# Designing a minibinder for a bacterial short chain dehydrogenase

The target is a bacterial short chain dehydrogenase.

Target sequence: MGKVWLITGASSGFGRSIAEAALAAGDHVVASARRLEALADLVSAHPDRVLPLELDVTDSARIPTAVAEAAGWRGGIDVLVNNAGYALVGAVEENTDAELRGMLEVMFFGAAAMTRAVLPHMRGQGSGAIVQISSLGGHCRSRATPPTRRRSSRSKACPRRWPTR

Starting binder: MSKELKEFLELIAALVLLVSNGKFSEEEIEKLWKEIKKAYEKLRKKYPGFYIEVEVYAFFNGKKRKLRIPLGGDGESIFYKDDS

The two are predicted to dock like this:
């Protein structure tokens, strides 16, 4: 039968594109978002193959129960897509520092918690795939404060995260 | 979402789907990767600083596979196998 995908941040962007590809292939999607109404059009288009799941991946207490709900829907989780919290190109330039900080928390802590909750299911199944967005593109700094040339003096002065120009 | 970004993300999603199903040929991957590079070049003209990495970790039939899609980087291979 078709595979079951659990996709965080599934209402738009990359997560939505993956959800639509999986559905077009005849698979089932547990589509997660912070607000269920953001998933309404996806559910309406695929009422028997999409399970909407309200989930904030920073809510550590909710994650195990949400994952159990996802695994129970069609008898497992074949693919986890950790996509929540990533900004699309262009949107990074429009975000405040507080919004960017919130996105980073989702990207690191939420993805780890989701993976930890899903792995036992995949190990019990003997198979699974985890899709991880591992970095975010687009420069979000408002000014040219990127590291200039890499030099010892800059690294000694606690250089910017970036070792290059 | 811009047209270029939508097209690019759809192609990446197709590659992710192919690898995550555990059945793929190098020919299918190579063909899709060529399309992805074309879409990426168009996207970079509109968004010169665009950068994304996607990693897929797959386990099936006792074998582990990893795919890394490093766009905006140094142009290395999109596929990495760890069979040991």
């Amino acid at each position: 039968m078709g595979k079951v995908w659990l996709i965080t941040g599934a209402s738009s962007g990359f997560g939505r594109s993956i959800a639509e590809a999986a559905l077009a292939a005849g698979d089932h999607v547990v589509a997660s978002a912070r607000r269920l109404e953001a998933l309404a059009d996806l559910v309406s288009a695929h009422p028997d193959r999409v399970l909407p799941l309200e989930l904030d991946v920073t809510d550590s207490a909710r994650i195990p129960t949400a994952v159990a709900e996802a695994a129970g829907w069609r008898g497992g989780i074949d693919v986890l897509v950790n996509n929540a919290g990533y900004a699309l190109v262009g949107a990074v330039e429009e975000n405040t520092d507080a919004e960017l900080r919130g996105m980073l928390e989702v990207m690191f802590f939420g993805a780890a918690a989701m993976t930890r909750a899903v792995l036992p299911h995949m190990r019990g199944q003997g198979s699974g795939a985890i899709v991880q967005i591992s970095s975010l593109g687009g420069h979000c700094r408002s000014r040219a404060t990127p590291p200039t040339r890499r030099r010892s003096s800059r690294s000694k002065a606690c250089p910017r995260r970036w070792p290059t120009r | 979402m811009s047209k270029e970004l939508k097209e690019f993300l759809e192609l990446i999603a197709a590659l992710v789907l192919l690898v995550s199903n555990g059945k793929f040929s190098e020919e299918e991957i190579e063909k899709l990767w060529k399309e992805i590079k074309k879409a990426y070049e168009k996207l970079r003209k509109k968004y010169p600083g665009f950068y994304i990495e996607v990693e897929v970790y797959a386990f099936f039939n006792g074998k582990k596979r990893k795919l890394r899609i490093p766009l905006g980087g140094d142009g290395e291979s999109i596929f990495y196998k760890d069979d040991s």

All structures and binding effects here are computed, not measured.

## L to I at position 17, F to L at 50, I to N at 52

Do these swaps in the binder improve it? No, the candidate is predicted to be far worse. Originally, L17 in the first helix rests against target W5, while loop residue F50 and strand residue I52 graze target G138 and S135. The candidate cannot be placed reliably on the target, so its contacts offer no explanation.

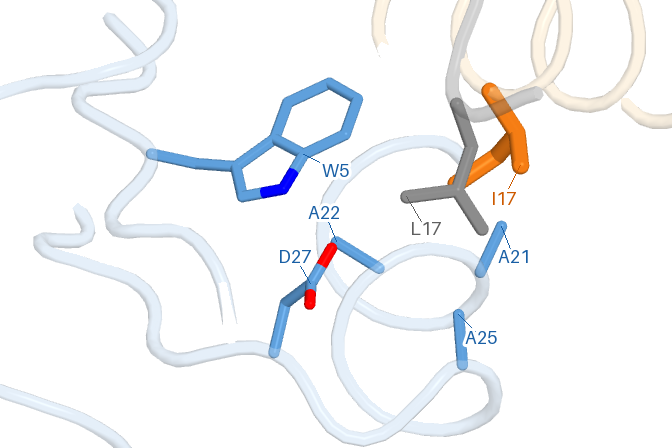
L to I at binder position 17 near target W5, A21 and A22, with the old side chain gray, the new one orange and target residues blue. The close-ups each come from a single predicted structure, whose polar contacts are dashed; the text goes by what most predictions agree on, which may be fewer bonds.

## L to Y at position 9, K to V at 46

How would you characterise the outcome? Predicted binding improves. On the first helix, L9 lies against target F14, and the larger Y9 also reaches target G13 and Y86. Position 46, on the second helix, makes no lasting contact either way. The ring's broader coverage plausibly helps, though its effect is not isolated. This candidate becomes the running best.

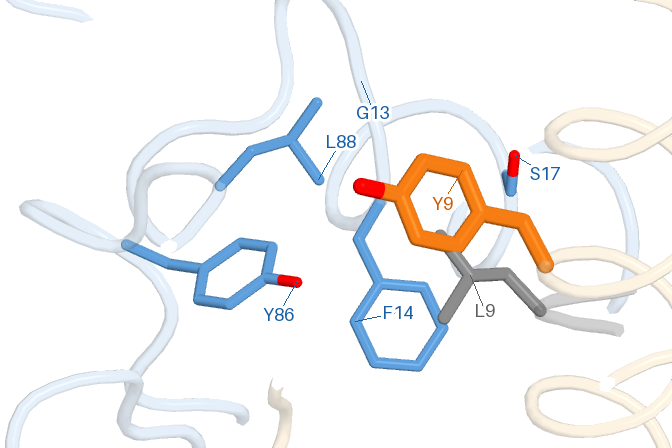
L to Y at position 9, near target G13, F14 and Y86.

## L to N at position 17, S to N at 20, E to Y at 76

Does this candidate retain less predicted affinity than the running best? Yes, far less is predicted, and it docks differently. Binder L17 packs against target W5, A22 and A25, whereas N17 hydrogen bonds to target K3. Position 20 leaves target V79 for a hydrogen bond to the G128 backbone, and position 76 stays off the interface. The new polar bonds seem poor compensation for lost hydrophobic packing.

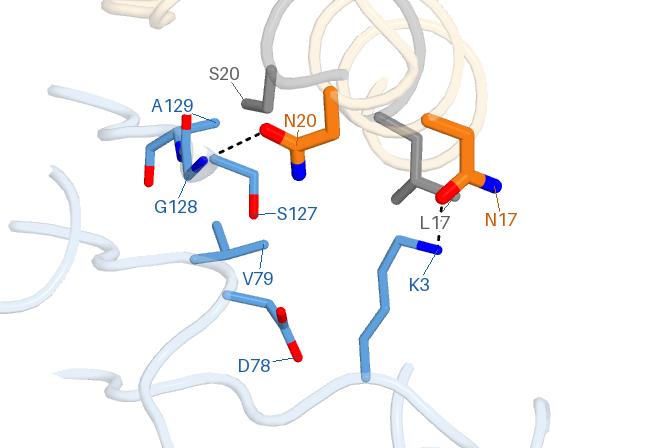
S to N at position 20 and L to N at 17, near target K3, V79 and G128, with the old binder laid onto the new pose.

## E to Q at position 55, F to I at 59, E to R at 76

What would you expect these swaps to do to binding? They are predicted to weaken it. On the binder's first strand, Q55 keeps the backbone bond to target Q132 and adds a hydrogen bond to the target's R165 backbone. I59 still pairs with target G128 but loses F59's packing against target M122 and G126 to G128. Position 76 remains out of contact. The lost packing is conspicuous, but that does not establish it as the cause.

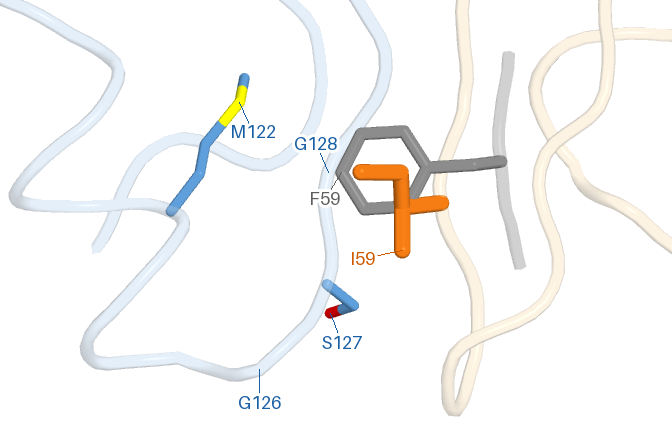
F to I at position 59, near target M122, G126, S127 and G128.

## S to L at position 20, E to W at 53, V to Y at 56

Is this candidate predicted to bind more weakly or more strongly? Much more weakly, according to the prediction. Binder L20 adds target W5 to its V79 contact, and W53 keeps the backbone bond to target S134. However, Y56 only skims target V131, where V56 sat snugly. The binder shifts, and its F59 stops packing against target G128. The added bulk may be more than this interface accommodates.

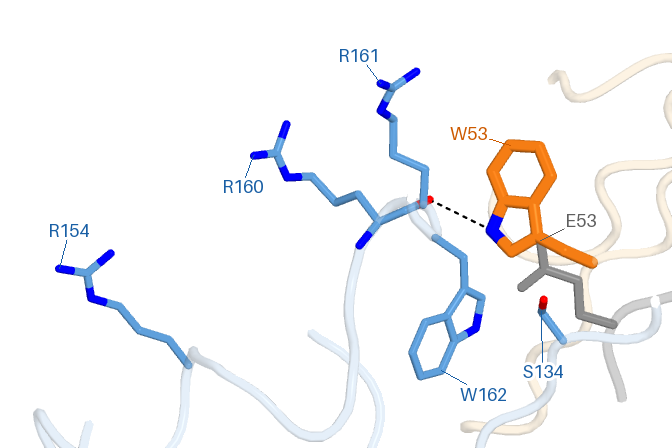
E to W at position 53, near target S134, R161 and W162.

## S to T at position 20, G to D at 49, E to T at 55

How do these swaps alter recognition of the target? It improves in the prediction. Binder T20 keeps serine's contact with target V79 and adds W5 and A129, perhaps because its extra methyl group fills a small gap. Loop position 49 moves from brushing target V89 to brushing G137 and G138. T55, a residue well suited to strands, preserves the backbone bond to target Q132. All three swaps enter the running best.

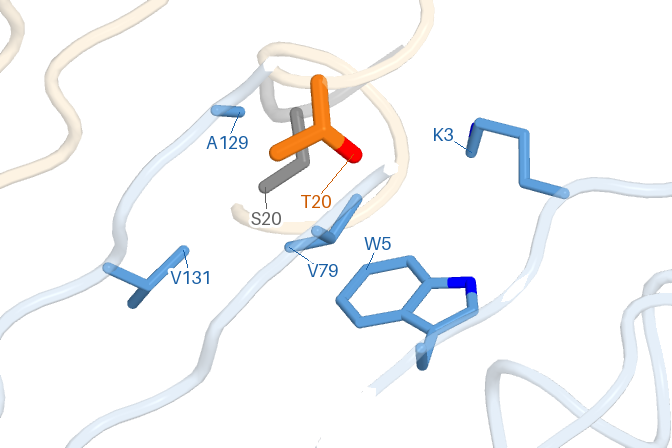
S to T at position 20, near target W5, V79 and A129.

## L to K at position 17, E to S at 53, V to N at 54

Is this a better binder? No, it is computed to be far worse, with no dependable placement. In the running best, L17 meets target W5, A21 and A22, E53 pairs with target S134, and V54 meets target F14 and I133. Putting a charge and an amide against those two hydrophobic patches is a likely cause.

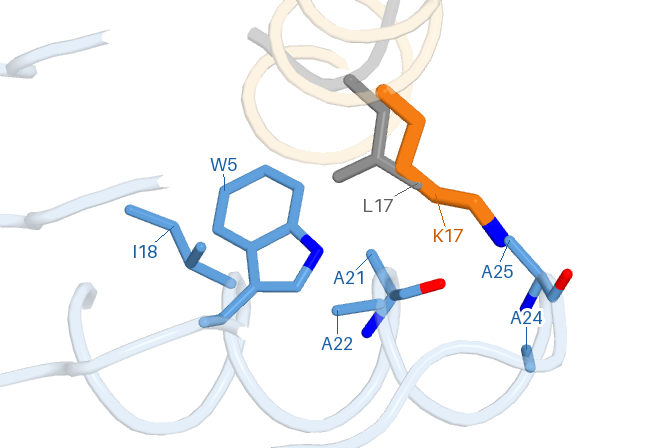
L to K at position 17, near target W5, A21 and A22, with the candidate laid onto the earlier pose.

## V to A at position 16, D to A at 49, F to N at 59

How would you describe binding now? The prediction is impaired binding. Shortening helix residue V16 removes its contacts with target W5 and V131, and A49 loses a light touch on the target loop. N59 keeps only the backbone bond to target G128. Binder L17 and F60 gain contacts with target A25 and S127, apparently too little to compensate.

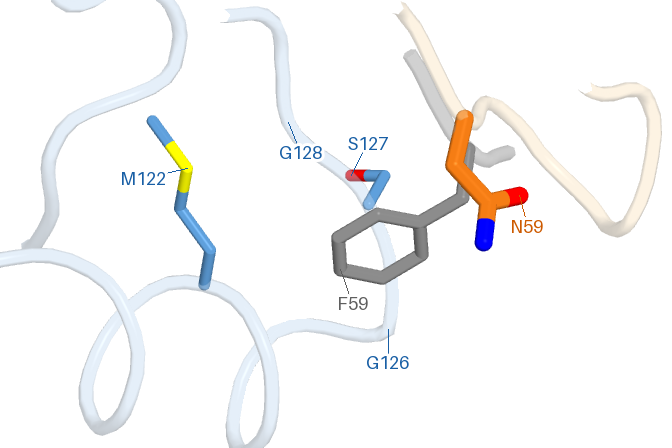
F to N at position 59, near target M122, G126, S127 and G128.

## Y to F at position 9, I to A at 52, F to L at 59

Does this candidate hold less computed affinity? Yes, much less is expected, and the binder shifts. Its F9 covers target G13 and F14 as tyrosine does. A52, however, leaves target F14 and merely brushes S135, while L59 loses both its packing and its backbone bond to target G128. Loosening both ends of the strand together may explain the drop.

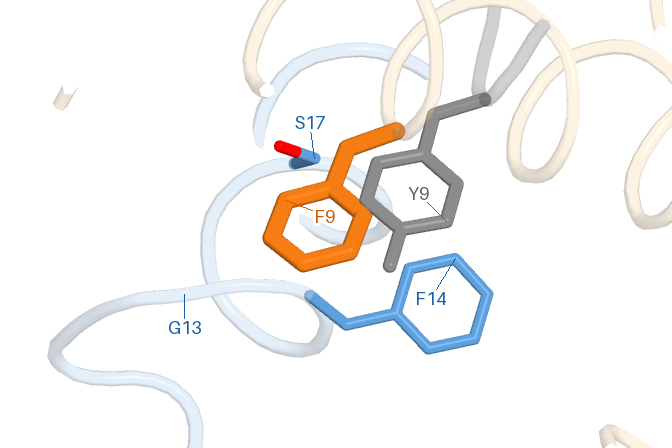
Y to F at position 9, near target G13, F14 and S17.

## Y to L at position 47, E to A at 53, N to E at 61

What might these swaps do to predicted binding strength? Probably nothing. Binder loop position 47 trades packing against target H139 for glancing contacts, and position 61 still grazes target G126. A53 keeps the hydrogen bonds to target S134, which makes sense because they use the binder's backbone.

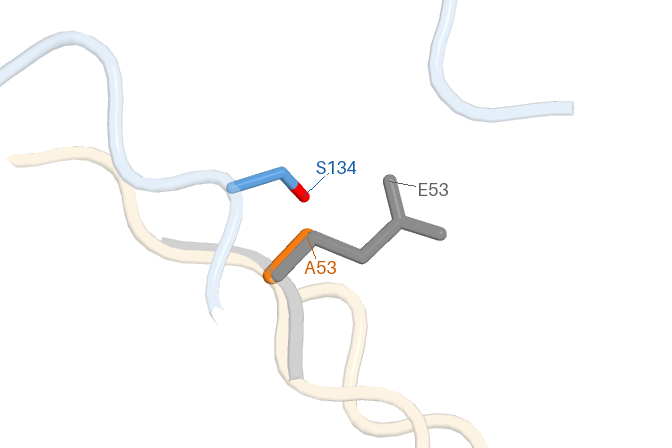
E to A at position 53, beside target S134.

## Y to F at position 40, Y to M at 47, I to V at 52

Would modelled binding be weaker or stronger? Stronger, the prediction suggests. Binder position 40 stays off the interface, M47 only brushes target H139, and V52 keeps target F14 while adding S135. The binder shifts: its F8, A13 and V16 gain target F14, S17 and I18 respectively, while its T20 leaves target W5 and V54 leaves target F14. The benefit may come from this reseating. These swaps carry forward.

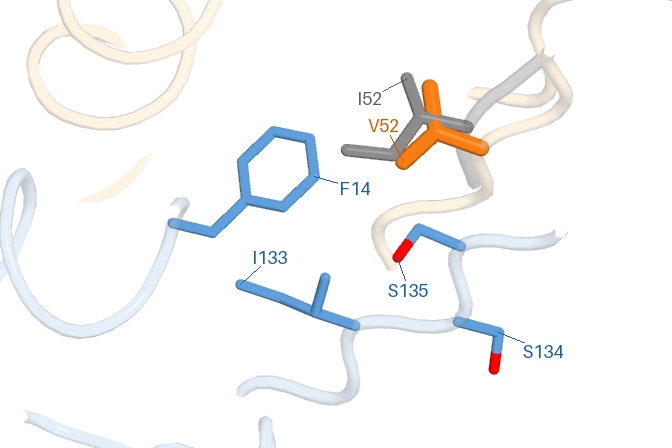
I to V at position 52, near target F14, I133 and S135.

## L to M at position 17, V to I at 56, P to R at 70

What happens to recognition? Modelled recognition improves. Binder M17 meets the same target W5, A21 and A22 as leucine, I56 stays on target V131, and position 70 makes no lasting contact. Flexible methionine and slightly larger isoleucine might fit more closely, but the unchanged contacts cannot show why. This is the new running best.

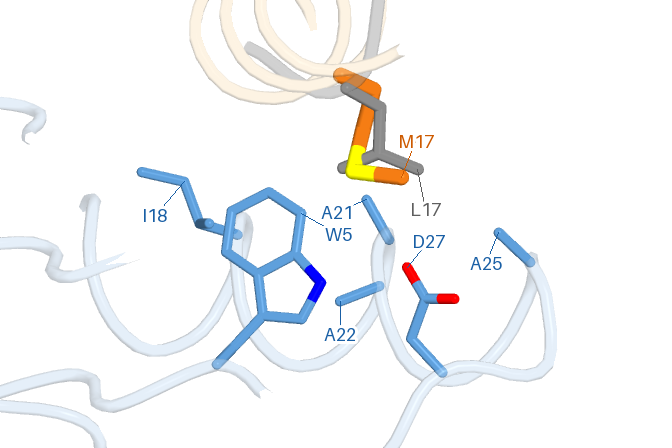
L to M at position 17, near target W5, A21 and A22.

## I to L at position 12, Y to F at 51, N to S at 61

Do these swaps make a better binder? No, it is predicted to be about the same. Binder L12 stays on target F14. F51 moves its backbone bond from target L136 to G137 and gains packing, including against L88, while S61 loses the backbone bond to target G126. As the binder shifts, its F8, F50 and V52 leave target F14, but other contacts form along target S134 to H139. Gains and losses seem to cancel.

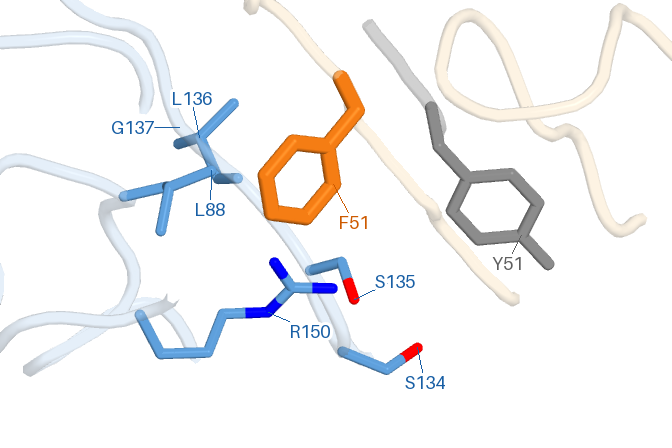
Y to F at position 51, near target L88, L136 and G137.

## F to V at position 50, A to R at 58, N to G at 61

How would you sum up this candidate? Predicted binding is essentially unchanged. Binder V50 gives up packing against target F14 and G137, and G61 loses the backbone bond to target G126. R58 lies against target A129 as alanine does, so that position appears to have room for a long side chain.

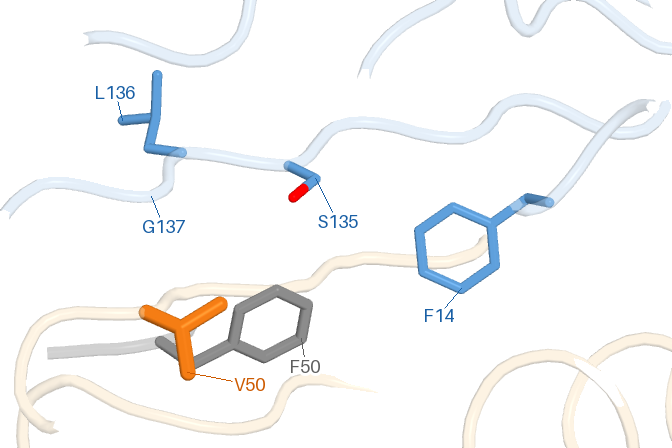
F to V at position 50, near target F14, L136 and G137.

## D to G at position 49, F to V at 50

Does this pair retain less predicted affinity? No, about the same is expected. Binder position 49 still only grazes the target loop. V50 exchanges target F14 and G137 for W162, and V52 leaves target S135. This binder loop seems to tolerate several arrangements.

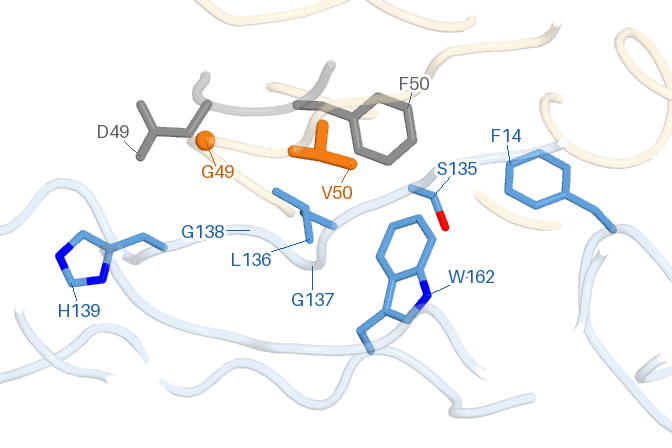
F to V at position 50 and D to G at 49, near target F14, G137 and W162.

## F to V at position 50, F to D at 60

What effect would you expect here? Probably none. Binder V50 again leaves target F14, while D60 settles against target S127, which F60 only brushes. Binder T20 regains target W5, and V52 leaves target S135. With valine tolerated in several combinations, the ring at position 50 looks dispensable.

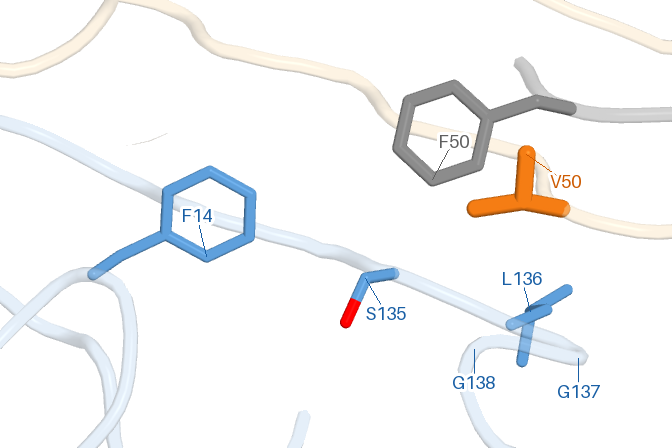
F to V at position 50, near target F14, G137 and G138.

## Y to A at position 9, T to W at 20, I to L at 56

Is binding expected to be weaker or stronger? Weaker, by the prediction. Binder A9 leaves target G13 and sits against F14, S17 and I18. W20 loses threonine's backbone bond to target K3 and its V79 contact, spreading toward target D78 and S127. L56 stays on target V131. The binder shifts, and its A13 and V16 leave target I18. Shrinking one helix position while enlarging another may seat the helix less well, despite new contacts.

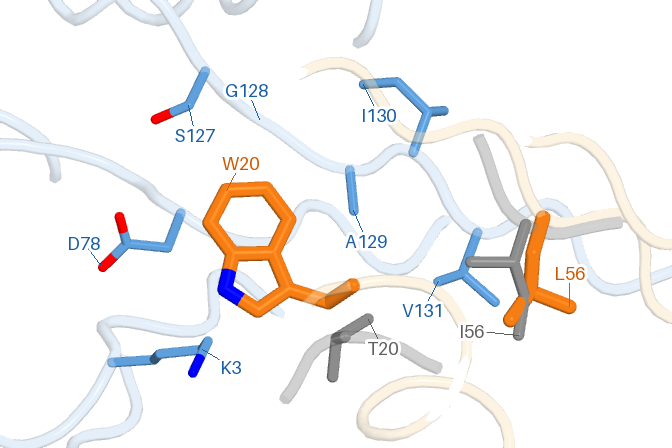
T to W at position 20 and I to L at 56, near target K3, A129 and V131.

## F to S at position 8, Y to K at 51, F to E at 59

How does recognition change? The prediction leaves it about the same. Binder S8 loses target F14, K51 loses the backbone bond to target L136, and E59 keeps only its backbone bond to target G128. Among other rearrangements, binder T20 and V54 regain target W5 and F14. Losing the ring at 59 is therefore tolerable here, which cautions against blaming it alone for earlier declines.

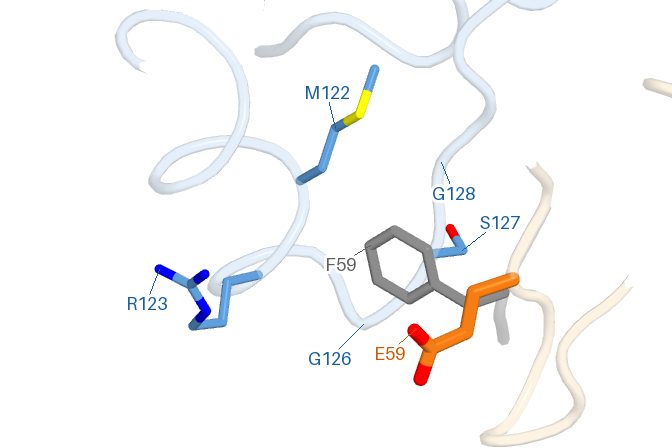
F to E at position 59, near target M122, S127 and G128.

## What this target wants from a binder

The overall best is the candidate that introduces M17, I56 and R70, predicted to bind far better than the start. It also carries Y9, T20, F40, V46, M47, D49, V52 and T55.

Final binder: MSKELKEFYELIAALVMLVTNGKFSEEEIEKLWKEIKKAFEKLRKVMPDFYVEVTIYAFFNGKKRKLRIRLGGDGESIFYKDDS

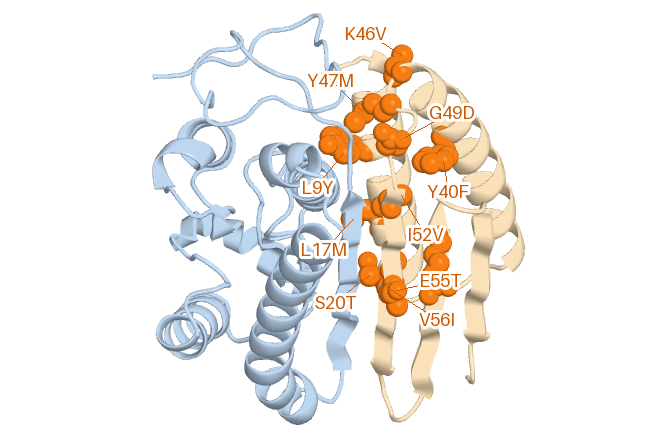
The final complex, with the target pale blue, the binder pale orange and side chains that differ from the start as orange spheres.

The predictions favor a hydrophobic helix face beside a strand that pairs, backbone to backbone, with target G126 to L136. On the binder's helix, they favor tyrosine at 9 and an aliphatic residue at 12 against target F14, valine at 16 and methionine or leucine at 17 against target W5, and compact threonine at 20 beside target V79 and A129.

On the binder's strand, they favor valine or isoleucine at 52, 54 and 56, facing target F14, I133 and V131. Binder positions 53, 55, 57 and 59 supply backbone bonds. Phenylalanine at 59 adds packing but is not always needed, and positions 49 to 51, 58, 60 and 61 tolerate some variety.

The predictions argue against polar residues at binder positions 17 and 54, trimming 16 or 52 to alanine, and bulky side chains at 20 or a ring at 56. Because swaps come in groups, these preferences remain inferences.